Engineer: What is the target?

Analyst: It is the ADP-ribose pyrophosphatase YjhB from Fodinibius, a NUDIX family enzyme, possibly just one domain of it.

Engineer: The binder is an antibody Fv, and each chain is numbered sequentially.

Target: MESGSIFSHRLRTRVCGLLVRSQKILLTQIYSPAQNALVWMPPGGALKPGETLREALAREFAEETSLEVTVRDLLHINEFIESPFHAIEFFFEVSDPQGEVALGTDPELDEEDQLLRDIQWFPTGDLPEESFSPRSLLAVIRNWENRQSLPISEHK

Starting design: VH: DVQLVESGGGLVQPGGSRKLSCSASGFTISEFNMHWVRQAPEKGLEWVAYIQRVDGDIYYADTVKGRFTISRDDPKNTLFLQMTSLRSEDTAMYYCVRGRRNGKPGGNEFWGQGTTLTVSS VL: DIVMTQATSSVPVTPGESVSISCRSSKSLYAKPNGSFLYWFLQRPGQSPQLLIYRASVRESGVPDRFSGSGSGTAFTLTISRLEAEDVGVYYCMQRFQVPATFGAGTKLELK

Where is the site?

Analyst: It centers on the target's acidic helical residues E111, E112 and D113, with nearby loops and the strand residues Y31, L38, R117 and D118. All structures and binding outcomes here are computed, and none is measured.

Engineer: Evaluate light-chain A31Q: better binder, worse binder, or equivalent?

Analyst: A far worse binder, by prediction. This CDR-L1 alanine rests against target R117, and with glutamine the complex cannot be placed reliably. The longer side chain may not fit.

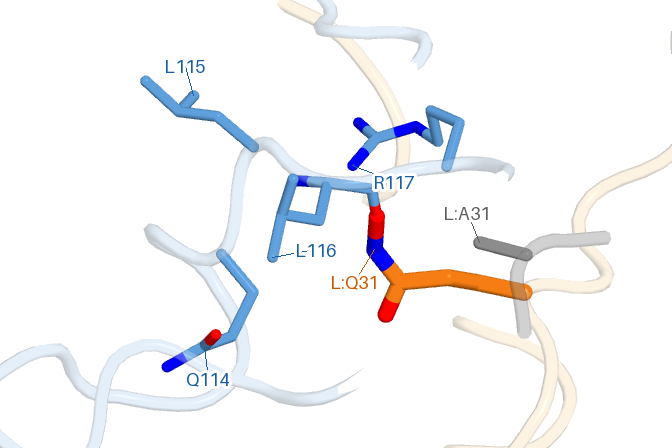
Light-chain A31Q near target Q114, L116 and R117, with the old side chain gray, the new one orange and the target blue. Here and below, any dashes link polar atoms that lie close in one sampled model; the text counts only contacts that most of the models share.

Engineer: How does light-chain Q98F compare with the best design so far?

Analyst: It is predicted to fall far short. The CDR-L3 glutamine lies against target Y31. Phenylalanine might seem a natural partner for tyrosine, but no dependable binding mode emerges, perhaps because the rigid ring needs more room.

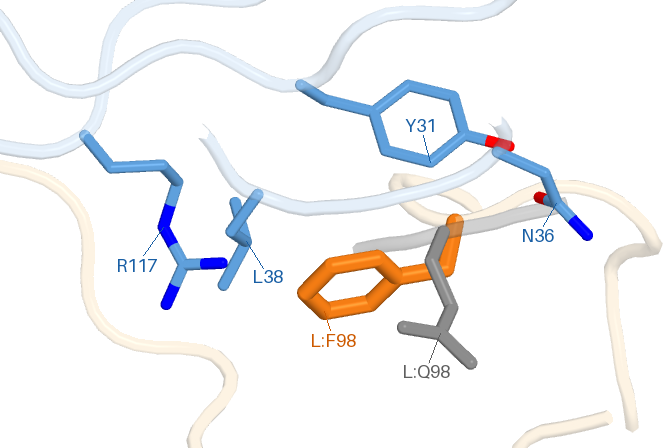
Light-chain Q98F near target Y31, N36, L38 and R117.

Engineer: True or false: heavy-chain N102V strengthens binding.

Analyst: False; predicted binding is essentially unchanged. Asparagine and valine alike only graze target D110 and E111 from CDR-H3, so little seems to depend on the choice. The starting design stays.

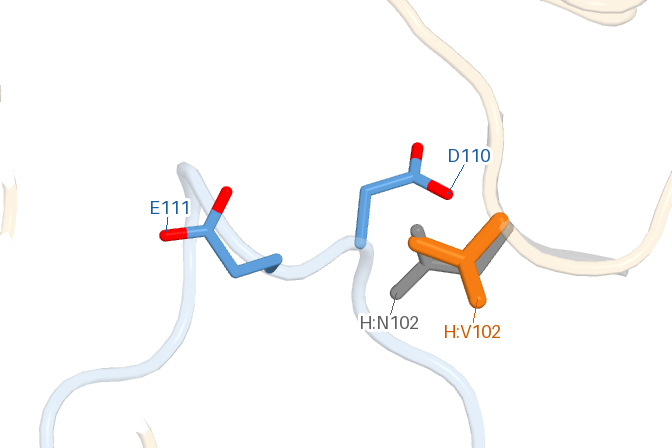
Heavy-chain N102V near target D110 and E111.

Engineer: Is light-chain Q98W better, worse or equivalent?

Analyst: Far worse in the prediction. Glutamine's contact with target Y31 again gives way to an uncertain placement, suggesting that this position does not suit aromatic rings.

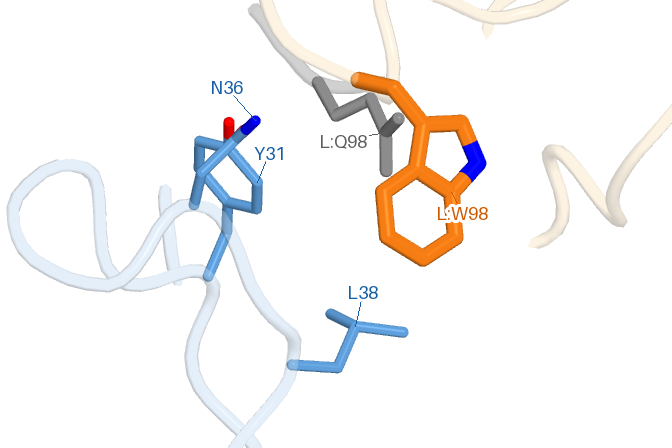
Light-chain Q98W near target Y31, N36 and L38.

Engineer: How does heavy-chain R100S + light-chain R55G + light-chain R96Y compare?

Analyst: Its expected affinity is much lower. Originally, heavy-chain R100 brushes target D110, light-chain R55 leans on E111, and light-chain R96 forms a salt bridge with E112. The variant has no trustworthy pose. Stripping positive charge from opposite an acidic patch is a plausible cause, though no single substitution can be blamed.

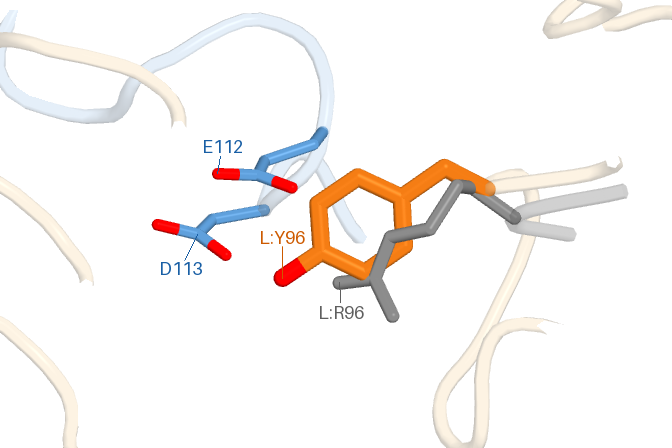
Light-chain R96Y, laid onto the earlier design's pose, near target E112 and D113.

Engineer: True or false: heavy-chain Y50M + light-chain K32R strengthens binding.

Analyst: False; modelled binding gets far weaker. Heavy-chain Y50 hydrogen-bonds to target D113, while light-chain K32 pairs backbones with target R117 and forms a salt bridge with D118. Methionine lacks the hydroxyl, and arginine keeps the charge in a bulkier form. Either could matter, and the new arrangement is too uncertain to read.

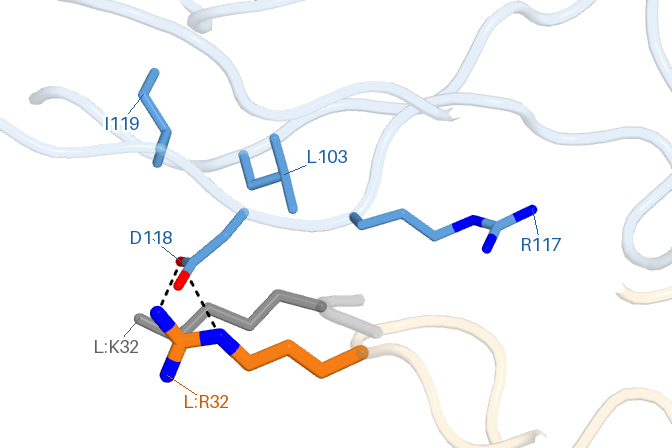
Light-chain K32R near target L103, R117, D118 and I119.

Engineer: Evaluate light-chain F97Y.

Analyst: Equivalent, as computed, so the starting design stays. In CDR-L3, both rings contact target L38 and R117, and the backbone hydrogen bond to R117 persists. Elsewhere, gains and losses may cancel: heavy-chain R100 gains a salt bridge with target E111, for instance, while light-chain Y39 loses its hydrogen bond to E111 and light-chain K32 its backbone bond to R117.

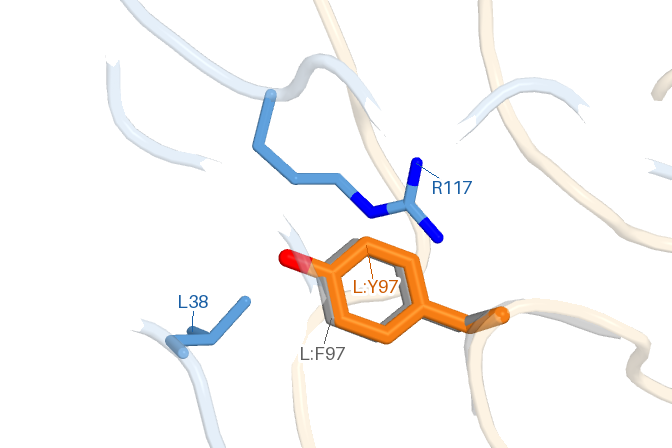
Light-chain F97Y near target L38 and R117.

Engineer: How does light-chain F97Q compare?

Analyst: It is predicted to outperform the start, and becomes the best design so far. Glutamine gives up target L38 but keeps the packing and backbone bond with R117, and adds a hydrogen bond to it. An amide oxygen can accept a bond from arginine, which probably explains the gain.

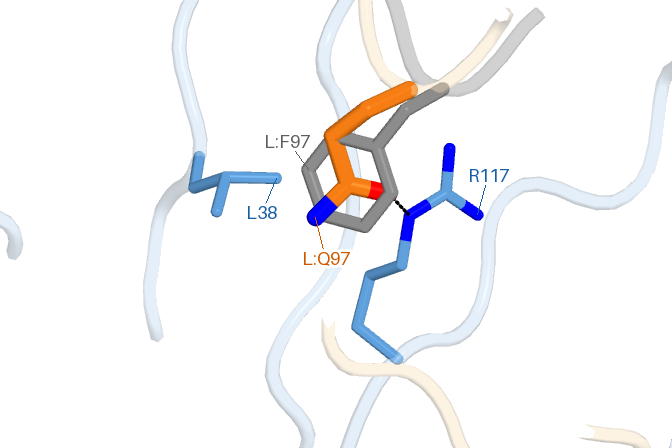
Light-chain F97Q near target L38 and R117.

Engineer: True or false: heavy-chain G56I + light-chain Q97E strengthens binding.

Analyst: False; expected binding gets much weaker, even though glutamate turns the side-chain hydrogen bond with target R117 into a salt bridge. Heavy-chain position 56, in CDR-H2, goes from skimming target F7 to skimming R10. Heavy-chain I58 loses target G4, light-chain A31 loses R117, and light-chain V99 loses a backbone bond to N36. Isoleucine may strain a loop that needs glycine, or the extra negative charge may be unwelcome at this acidic site; the variant cannot separate the two.

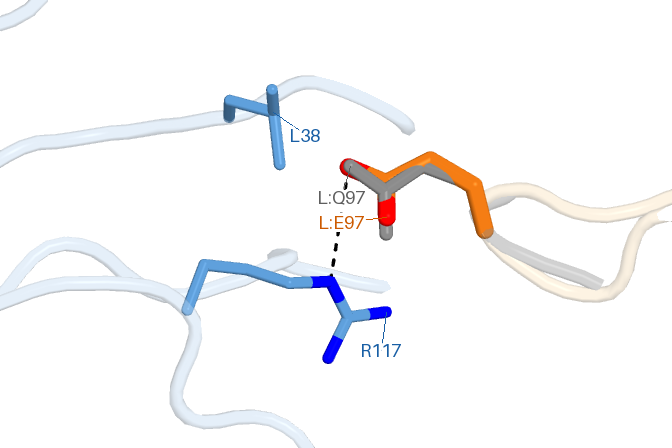
Light-chain Q97E near target L38 and R117.

Engineer: Is light-chain Q98E better, worse or equivalent?

Analyst: Predicted to be far worse. Glutamine sits against target Y31, whereas glutamate leaves the docking unresolved. They are nearly the same size, so bulk alone cannot explain this position. It seems to need the neutral amide.

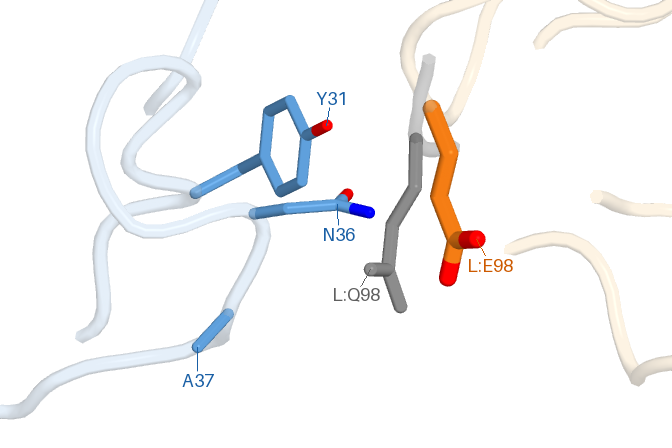
Light-chain Q98E near target Y31, N36 and A37.

Engineer: How does heavy-chain D55E + heavy-chain D57N + light-chain V99M compare?

Analyst: It comes out ahead in predicted affinity, and all three are carried forward. In CDR-H2, heavy-chain position 55 trades marginal contact with target I6 and R10 for marginal contact with R12, and position 57 loses its salt bridge with R10. Heavy-chain I58 and Y59 lose their contacts with target G4 and P33. Light-chain M99, like valine, lies against target Y31 and bonds through its backbone to Y31 and N36. These contacts do not explain the gain, but the R10 salt bridge appears dispensable.

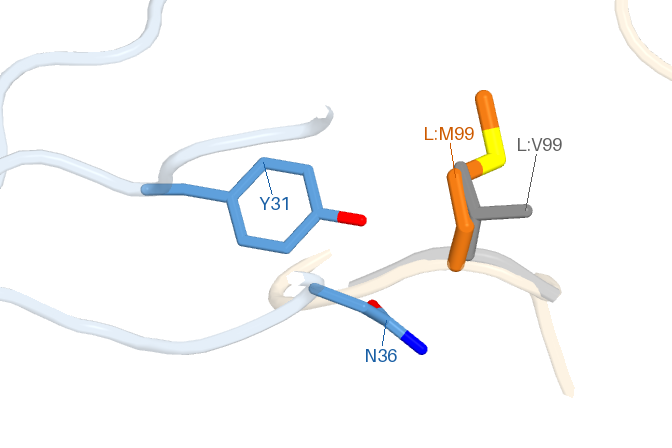
Light-chain V99M near target Y31 and N36.

Engineer: True or false: heavy-chain Y50G + light-chain Y39T + light-chain R96P strengthens binding.

Analyst: False; computed binding gets far weaker. Heavy-chain Y50 and light-chain Y39 hydrogen-bond to target D113 and E111 respectively, and light-chain R96 pairs with E112. No convincing complex remains. The short replacements probably cannot reach these carboxylates, and proline may also distort CDR-L3.

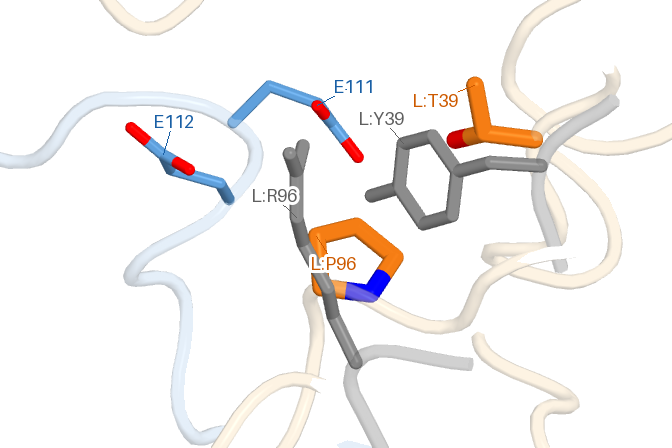
Light-chain R96P + Y39T, laid onto the earlier design's pose, near target E111 and E112.

Engineer: Evaluate light-chain K32R + Q98D.

Analyst: A far worse binder, by prediction. The pose shifts. Light-chain R32 still touches target L103, but exchanges lysine's D118 salt bridge and R117 backbone bond for hydrogen bonds to the backbones of G104 and L116. Light-chain D98 leaves target Y31 and only brushes R117. Aspartate fits the earlier pattern at position 98, but arginine is never tested alone, so its share is unclear.

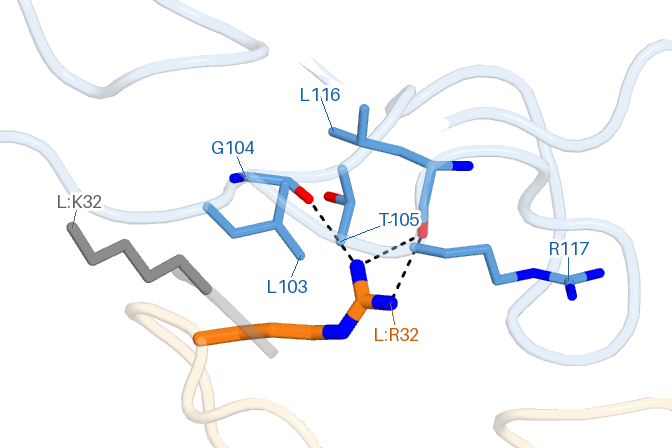
Light-chain K32R, with the old binder laid onto the new pose, near target L103, G104, L116 and R117.

Engineer: How does light-chain P33V + M99L compare?

Analyst: It is predicted to outperform the best design so far, and both are kept. In CDR-L1, valine meets target L103 where proline met T105. Light-chain L99 keeps the packing and backbone bond with target Y31 but loses the bond to N36. Light-chain K32 gains target I119, while light-chain A31 loses R117. Better hydrophobic contact around L103 and I119 may help, though neither substitution is isolated.

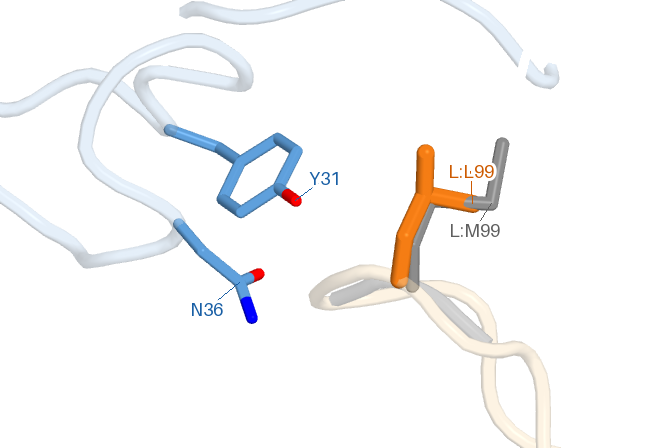
Light-chain M99L near target Y31 and N36.

Engineer: Which design is best overall?

Analyst: That last variant, predicted to bind far better than the start, with a confidently modelled interface. It carries heavy-chain D55E + D57N and light-chain P33V + F97Q + V99L.

Final design: VH: DVQLVESGGGLVQPGGSRKLSCSASGFTISEFNMHWVRQAPEKGLEWVAYIQRVEGNIYYADTVKGRFTISRDDPKNTLFLQMTSLRSEDTAMYYCVRGRRNGKPGGNEFWGQGTTLTVSS VL: DIVMTQATSSVPVTPGESVSISCRSSKSLYAKVNGSFLYWFLQRPGQSPQLLIYRASVRESGVPDRFSGSGSGTAFTLTISRLEAEDVGVYYCMQRQQLPATFGAGTKLELK

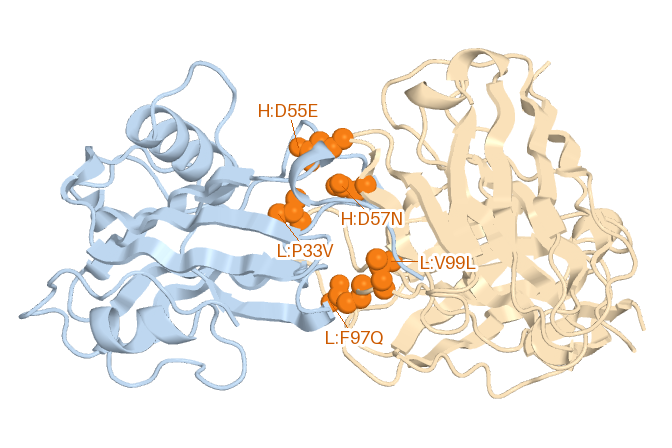
The final complex, target pale blue and binder pale orange, with side chains that differ from the start as orange spheres.

Engineer: What does this target want from a binder?

Analyst: The predictions favor positive charges and hydrogen-bond donors around target D110 to D113: heavy-chain N33, H35, Y50, Q52 and R53, and light-chain Y39, R55 and R96. That rests on contacts and combined substitutions, so their individual weights are unknown.

At target R117 and D118, they favor light-chain K32 and Q97, with a small residue at light-chain 31. Beside target Y31, they favor glutamine at light-chain 98 and an aliphatic side chain at 99, while light-chain V33 offers a nonpolar partner for target L103.

They argue against aromatic or acidic residues at light-chain 98, glutamine at light-chain 31, and stripping away the arginines and tyrosines that face the acidic helix. They also caution against judging by salt bridges alone: one variant gains a bridge and ranks far lower, while another loses one and ranks higher.